# Mutating a nanobody against a PA2169 family protein

The target is a PA2169 family four-helix-bundle protein from a Caldilineaceae bacterium.

Target sequence: MTKSQSAPFPSTLGGETQAKDETAERTLATLIKLNNDSAGAYQMAADLLHDEEQVALCREFAAQHNRFSNELAQLQSKRGGFVPEIETMAGLVQEAWMNMHTWVSGDKEAILTECDRADELAIDYYREALNRSLPEEVKDLVQKQRKQLEAEHGRIHQVAAQAQS

Starting nanobody, numbered sequentially along the chain: QVQLQESGGGLVQAGGSLRLSCAASGSILSSSEVDWDRQAPGKQRELVATIDPLGVKFYADSVKGRFTISRDNAKNTVYLQMNSLKPEDTAVYYCNALFLRLGGPSERYWGQGTQVTVSS

Computed backbone of the complex, before any changes:
């Protein structure tokens, strides 16, 4: 890593229980929205693709992201945090959807490449979440989901690469 | 090499409003978690508000209902609208951006701060 998250700010340097709880609430909210957006993106990809195996894969991943979102939302609710409101069209997934919409229907190379890129960004969010000071139950869930997300990414990356050959 | 610049600070009477801006020299804010922090004289810095690339917003309890964070991607700028200002809001306000880099480590960038002074 070229730069550290170590800042001189009290919220990151204190390590206090209140700081961990506030960080956890923010982190869970972000990951809930990320996974809702990712589920929508994979559902859209499934609607646009023609290859039955690729469609089935995208539906599998949409379902996985829905499960991730539900697990995170249950943990957030258990901890007294709020599930985030969805603010307009500013989300990563909606930008990816707009890009897919401009591609010719059935252009599997473009659709699969956007799915691969969305997963890379999702992994970046999970990696950053795990760089934070989090309560153990939050850290454990995020770590478990990250492993599953990395496996998902490996599969979509391979499929996207094969489509280009 | 990316620089953040805060603006919009100044002197205002209690109950008044100010809007702070955080502009970046590069097009990074749409892919960044952007924080507004503040530091009053003799006190530690504290988080005021956060907006992430997905549009999820969070506020410190001390400013909820009075401050609003927003982002204008076309202008590559993040705003902090501060209403119903109180003398205890007097501080230097800093923005910082955690840029989420695809395929690599994230990078954090800091601004130099803008002074907000609220008189009674």
């Amino acid at each position: 890593m070229t730069k550290s998250q170590s800042a001189p700010f009290p919220s990151t340097l204190g390590g206090e229980t209140q700081a961990k709880d506030e960080t956890a609430e923010r982190t869970l909210a972000t990951l809930i929205k990320l996974n809702n957006d990712s589920a929508g993106a994979y559902q859209m990809a499934a609607d646009l693709l023609h290859d039955e195996e690729q469609v089935a894969l995208c539906r599998e991943f949409a379902a996985q992201h829905n499960r991730f979102s539900n697990e995170l939302a249950q943990l957030q609710s258990k901890r007294g945090g709020f599930v985030p409101e969805i603010e307009t069209m500013a989300g990563l997934v909606q930008e990816a959807w707009m890009n897919m919409h401009t591609w010719v229907s059935g252009d599997k190379e473009a659709i699969l490449t956007e799915c691969d890129r969305a997963d890379e960004l999702a992994i970046d969010y999970y990696r950053e979440a795990l760089n934070r000071s989090l309560p153990e139950e939050v850290k454990d869930l995020v770590q478990k989901q990250r492993k599953q997300l990395e496996a998902e990414h490996g599969r979509i990356h391979q499929v996207a690469a094969q489509a280009q050959s | 090499q990316v620089q953040l610049q805060e603006s919009g600070g100044g002197l205002v009477q209690a109950g008044g409003s100010l809007r702070l801006s955080c502009a970046a020299s590069g097009s990074i804010l749409s892919s960044s978690e952007v924080d507004w922090d503040r530091q009053a004289p003799g006190k530690q810095r504290e988080l005021v508000a956060t907006i992430d690339p997905l549009g999820v917003k969070f506020y410190a309890d001390s400013v909820k209902g009075r401050f609003t964070i927003s982002r204008d991607n076309a202008k590559n700028t993040v705003y902090l609208q501060m209403n119903s200002l109180k003398p205890e809001d007097t501080a230097v306000y800093y923005c910082n951006a955690l840029f989420l880099r695809l395929g690599g480590p994230s990078e954090r960038y800091w601004g130099q701060g803008t002074q907000v002074t609220v008189s009674s």

All structures and effects on binding described here come from computation, not experiment.

## L102F/P105V

With L102F/P105V in CDR3, predicted affinity increases. Binder L102 lay against target E120 and L121; as the nanobody repositions, F102 covers target D124, Y125 and E128. The broader ring plausibly suits this helical surface, though the mutations are not separated. Binder P105 only grazed target R127, and V105 has no lasting contact. Both mutations are carried forward.

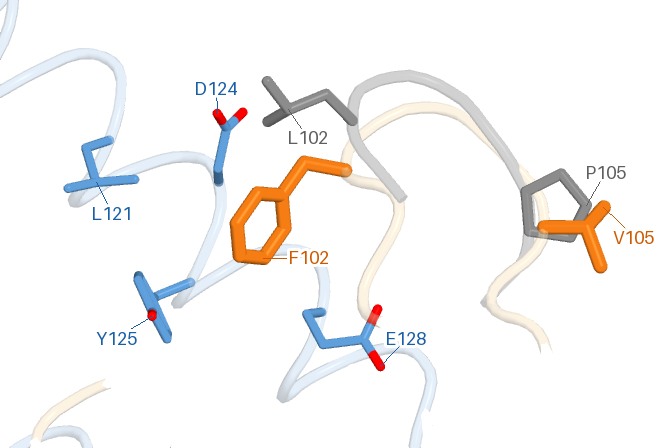
L102F/P105V near target L121, D124, Y125 and E128, with old side chains gray, new ones orange and target residues blue. In every panel, a dashed line is a polar contact in that particular model; the discussion ignores those that don't recur across predictions.

## D35L/P53I

D35L/P53I is predicted to impair binding severely. Binder D35, in CDR1, formed a salt bridge with target R26, which leucine cannot replace. P53, in CDR2, brushed target Y125 and may have stiffened its loop. The variant cannot be placed reliably on the target.

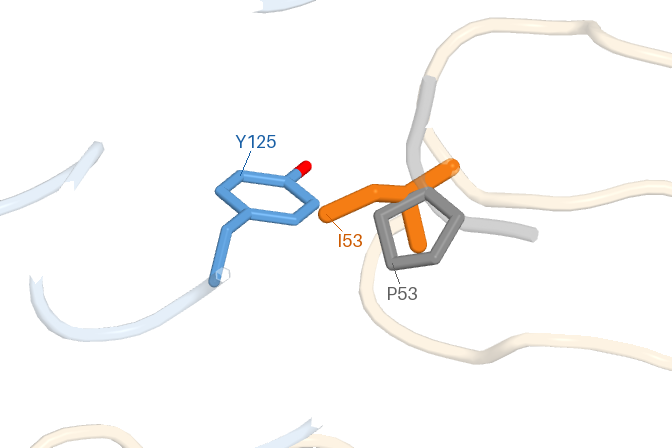
P53I beside target Y125.

## D35N/L100Y

D35N/L100Y comes out far behind in the prediction. Neutral N35 loses the salt bridge to target R26. In CDR3, Y100 keeps leucine's contact with target E128, reaches Y125 and hydrogen-bonds to R132. These gains apparently cannot offset the lost charge pair and reduced packing by binder F58 and F102.

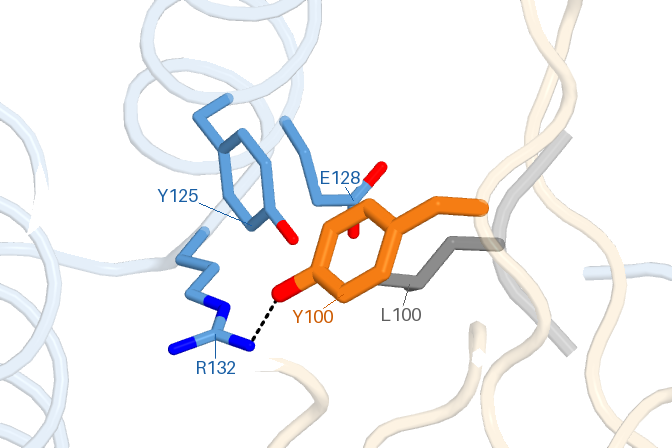
L100Y with target Y125, E128 and R132.

## L54M/F102Y

L54M/F102Y is a much poorer predicted binder. CDR2 residue L54 nestled among target T30, K33, L34 and Y125, while F102 met Y125 and its acidic neighbors. A more flexible methionine or an added hydroxyl could disturb this fit, but no dependable complex emerges to show which.

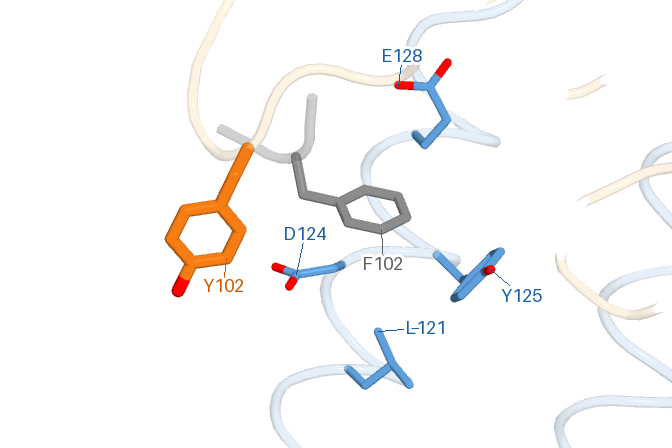
F102Y overlaid on the earlier complex, near target L121, D124, Y125 and E128.

## D35F/L100G

Predicted affinity decreases with D35F/L100G. Binder F35 merely skims target R26, aspartate's salt-bridge partner, and G100 has no side chain to rest on target E128. New packing by binder R101 on target Y125 and F102 on L121 may soften the loss.

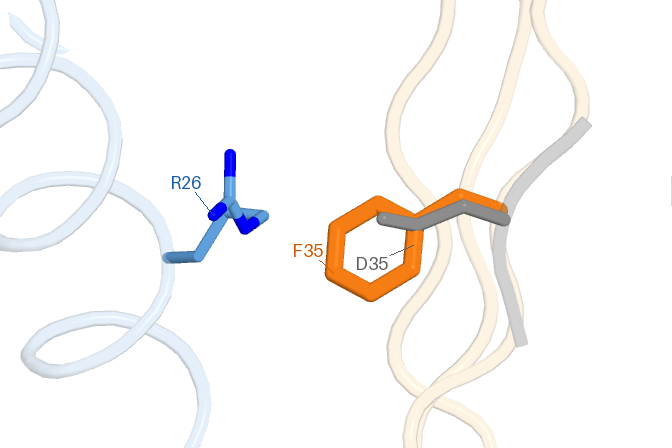
D35F beside target R26.

## L98Y

L98Y is predicted to improve binding. Binder L98, in CDR3, had no persistent target contact, whereas the longer tyrosine just reaches target E128 and R132. The nanobody also adjusts so that F102 meets target L121, so the benefit may be partly indirect. Y98 joins the best design so far.

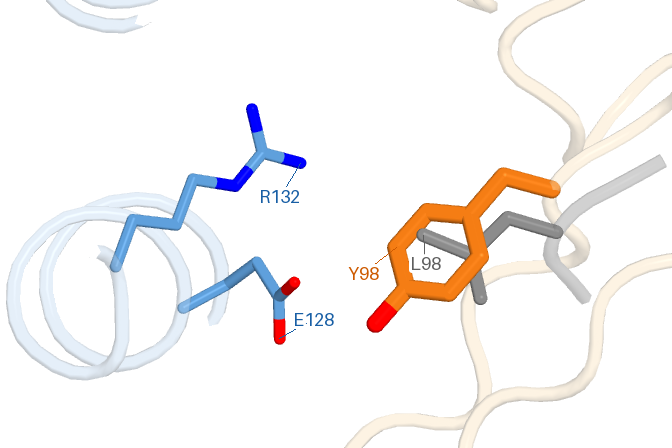
L98Y near target E128 and R132.

## T50S/F58Y

For T50S/F58Y in CDR2, predicted affinity decreases sharply. Binder T50 hydrogen-bonded to target R26 and lay against it; the smaller serine hardly reaches it. Binder F58 spanned target E25, R26, A29 and F82, but Y58 retains only R26. Either thinning of the interface could be responsible.

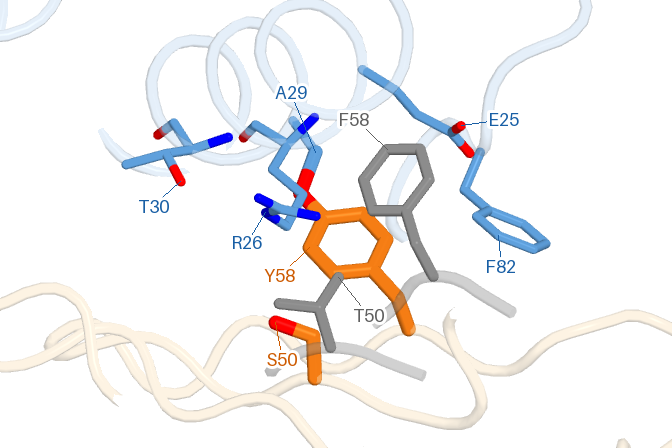
T50S/F58Y with target E25, R26, A29, T30 and F82.

## D35Y/L100Q

D35Y/L100Q falls far behind in the prediction. Binder Y35 trades the salt bridge with target R26 for packing against target P8 and F9, and binder T50 loses R26 too. Q100 still lies against target E128, so the release of R26 is the more visible suspect.

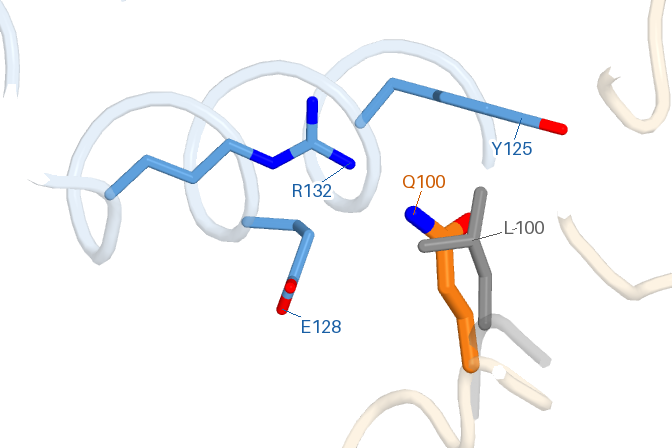
L100Q near target Y125, E128 and R132.

## Y98Q

Y98Q alone makes a far poorer predicted binder, with no trustworthy placement on the target. Tyrosine's light contacts with target E128 and R132 do not explain so large an effect. Its ring may help support CDR3 in a way that flexible glutamine cannot.

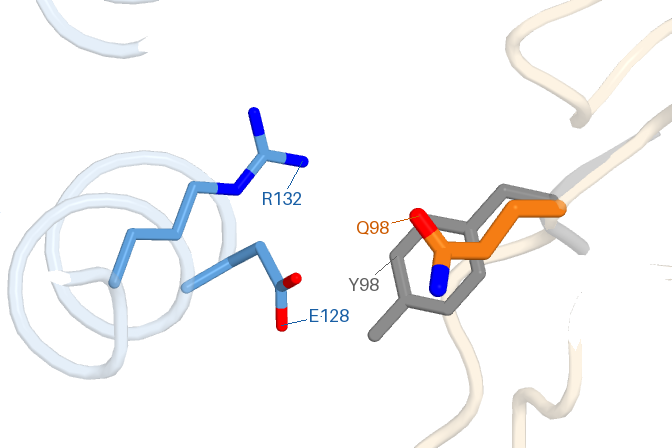
Y98Q overlaid on the earlier complex, near target E128 and R132.

## L100N

L100N is predicted to impair binding greatly. Asparagine keeps leucine's packing against target E128 and even adds a hydrogen bond to it. However, the nanobody moves, binder E33 loses its salt bridge to target R132, and F102 leaves target L121. A new local bond need not pay for losses elsewhere.

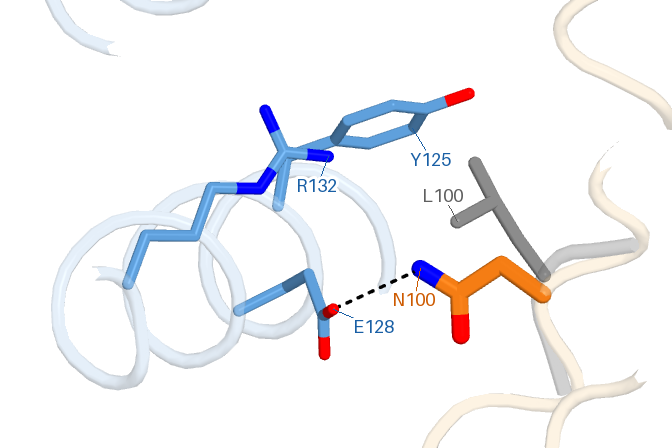
L100N with target Y125, E128 and R132.

## D52W/L100R

Predicted affinity drops steeply with D52W/L100R. Binder D52, in CDR2, hydrogen-bonded to target T30, a role that bulky tryptophan is ill suited to take over. R100 could in principle pair with target E128, leucine's neighbor, but it might also repel R132. No credible complex is available to test these ideas.

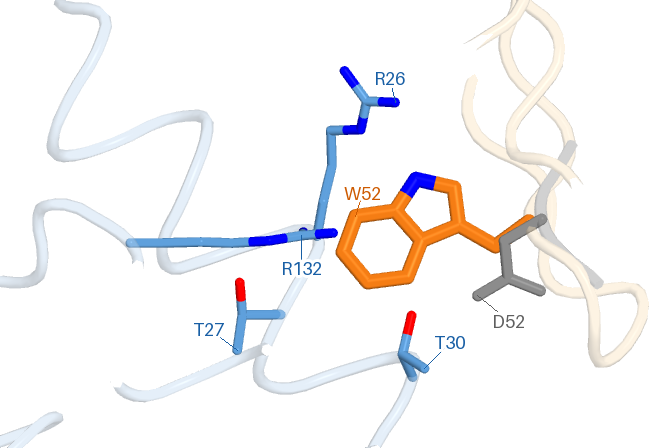
D52W overlaid on the earlier complex, near target R26, T27, T30 and R132.

## E33A/F102L

E33A/F102L comes out far behind in the prediction, and its position on the target is uncertain. Alanine removes the carboxylate with which CDR1 residue E33 bridged target R26 and R132. Leucine replaces the ring that covered target L121, D124, Y125 and E128. Either loss could matter.

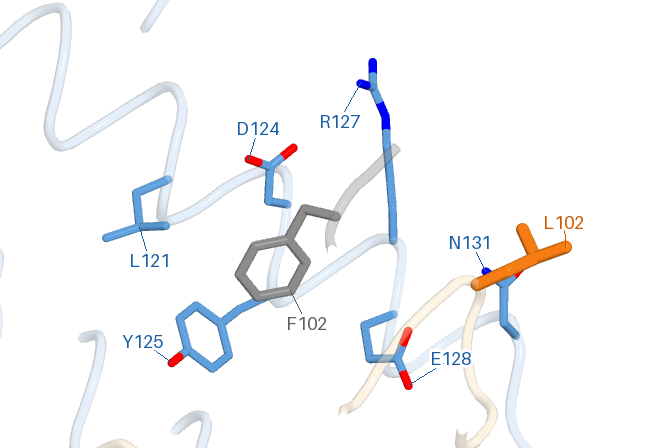
F102L overlaid on the earlier complex, near target L121, D124, Y125 and E128.

## P53L/K57W

The CDR2 variant P53L/K57W is a much poorer predicted binder. Both new side chains turn glancing contacts into packing, L53 with target Y125 and W57 with target F82. Yet binder F102 loses target L121 and Y125, suggesting that added bulk in one loop can displace another.

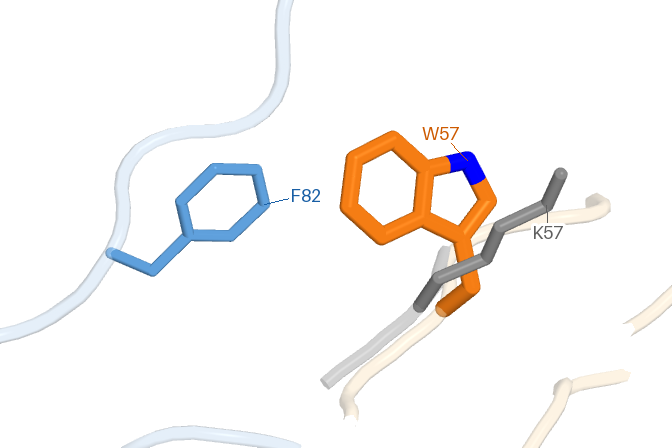
K57W beside target F82.

## Y98L/F102V

Y98L/F102V is predicted to weaken binding substantially. Binder L98 brushes target E128 but no longer R132. Short V102 only skims target L121 and D124, leaving the Y125 and E128 contacts that phenylalanine made. Binder T50 and F58 also lose interactions, so the disturbance reaches CDR2.

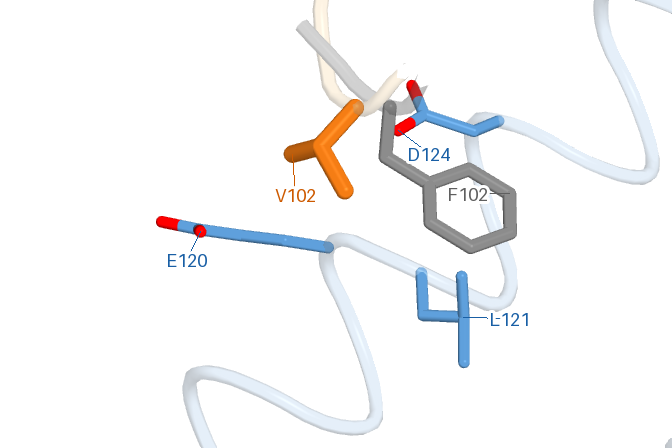
F102V near target E120, L121 and D124, with the old binder overlaid on the new complex.

## F58L/S106N

With F58L/S106N, predicted affinity increases. Binder L58 preserves phenylalanine's contacts with target E25, R26 and F82, giving up A29. In CDR3, S106 scarcely met target E128, whereas the longer N106 hydrogen-bonds to it. That bond may outweigh the loss of binder T50's hydrogen bond to target R26 and F102's contact with L121, though neither mutation is tested alone. Both are carried forward.

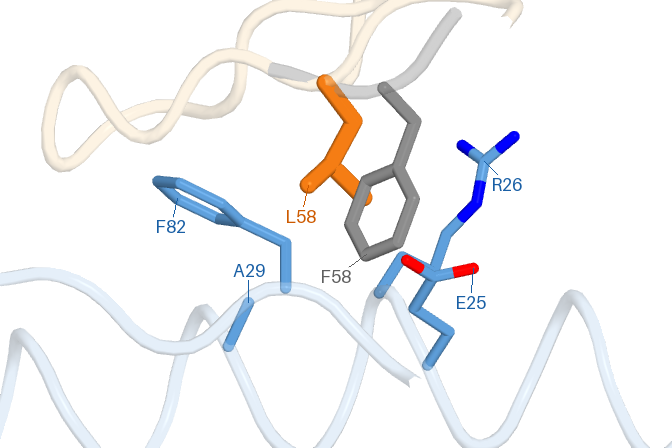
F58L with target E25, R26, A29 and F82.

## S30G/G55D

S30G/G55D leaves predicted affinity essentially unchanged. Neither binder position, in CDR1 and CDR2 respectively, holds a contact with the target before or after, which probably explains the tolerance. The best design so far stays in place.

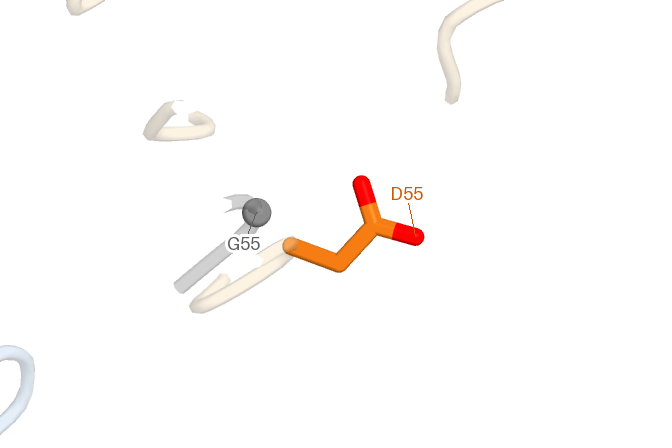
G55D, with no target residue close enough to be drawn.

## D35E/V56F

D35E/V56F is predicted to impair binding severely and yields no convincing complex. Glutamate keeps the charge that binder D35 offered target R26, but its extra length may spoil the geometry. Alternatively, phenylalanine may be too large where CDR2 residue V56 fitted against target A29 and K33.

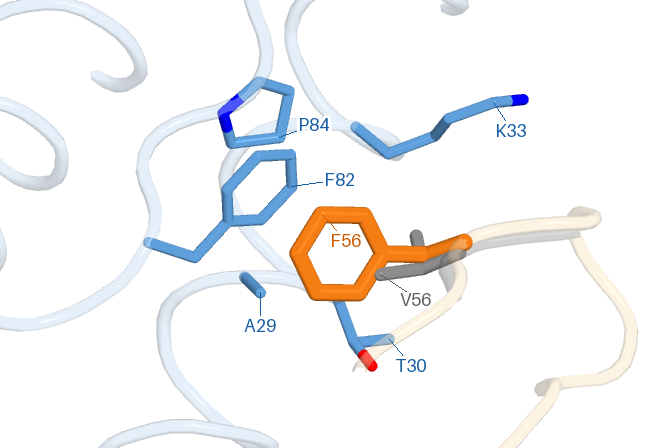
V56F overlaid on the earlier complex, near target A29, T30, K33, F82 and P84.

## L58D/N106D

Predicted affinity decreases greatly with L58D/N106D, and the binding arrangement is unresolved. Binder D58 puts a charge where leucine met target E25, R26 and F82. D106 replaces the amide that donated a hydrogen bond to target E128. Each aspartate would face a target glutamate, making repulsion a plausible cause.

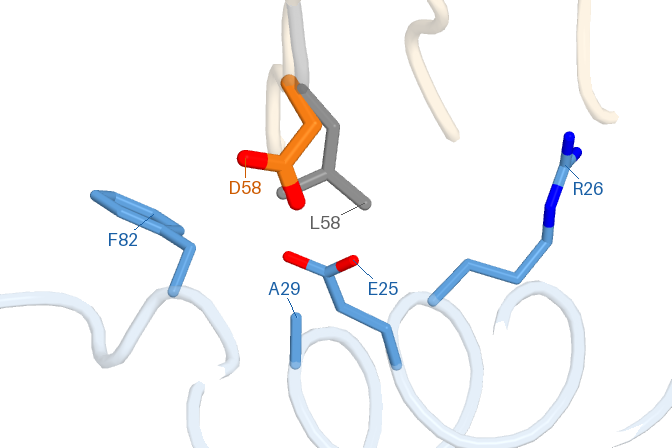
L58D overlaid on the earlier complex, near target E25, R26, A29 and F82.

## What this target wants from a binder

The best design overall carries F58L/L98Y/L102F/P105V/S106N. It is a far better predicted binder than the starting nanobody, with a confidently modelled interface.

Final sequence: QVQLQESGGGLVQAGGSLRLSCAASGSILSSSEVDWDRQAPGKQRELVATIDPLGVKLYADSVKGRFTISRDNAKNTVYLQMNSLKPEDTAVYYCNAYFLRFGGVNERYWGQGTQVTVSS

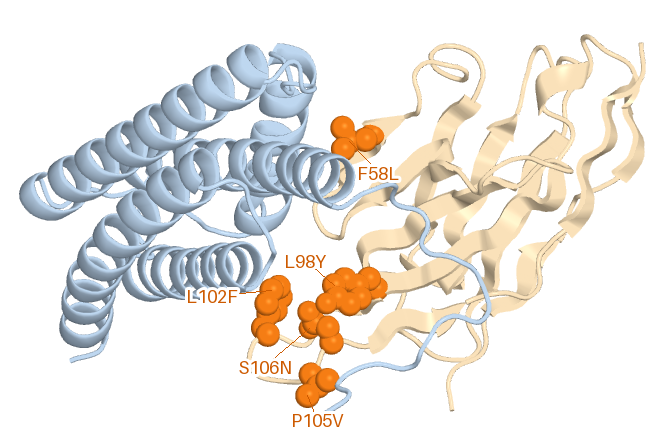
The final complex, with the target pale blue, the binder pale orange and the mutated side chains as orange spheres.

The predictions favor acidic binder residues facing the target's arginines: E33 for R26 and R132, and D35 for R26. Every variant replacing either falls behind, although each carries another mutation too. Binder D52 adds a hydrogen bond to target T30.

In CDR2, the predictions favor moderately sized nonpolar side chains: L54 against target K33, L34 and Y125, V56 against A29 and K33, and L58 against E25, R26 and F82. Framework residues R45 and W110 rest on target F9.

In CDR3, they favor phenylalanine at 102 across target D124, Y125 and E128, with leucine at 100 and a neutral hydrogen-bond donor at 106 both meeting E128. Tyrosine is preferred at 98, despite little direct contact.

The predictions argue against removing the salt bridges, shrinking F102, making position 100 polar, crowding CDR2, or placing acids opposite target E25 and E128. A new contact appears useful only when the rest of the interface can accommodate it.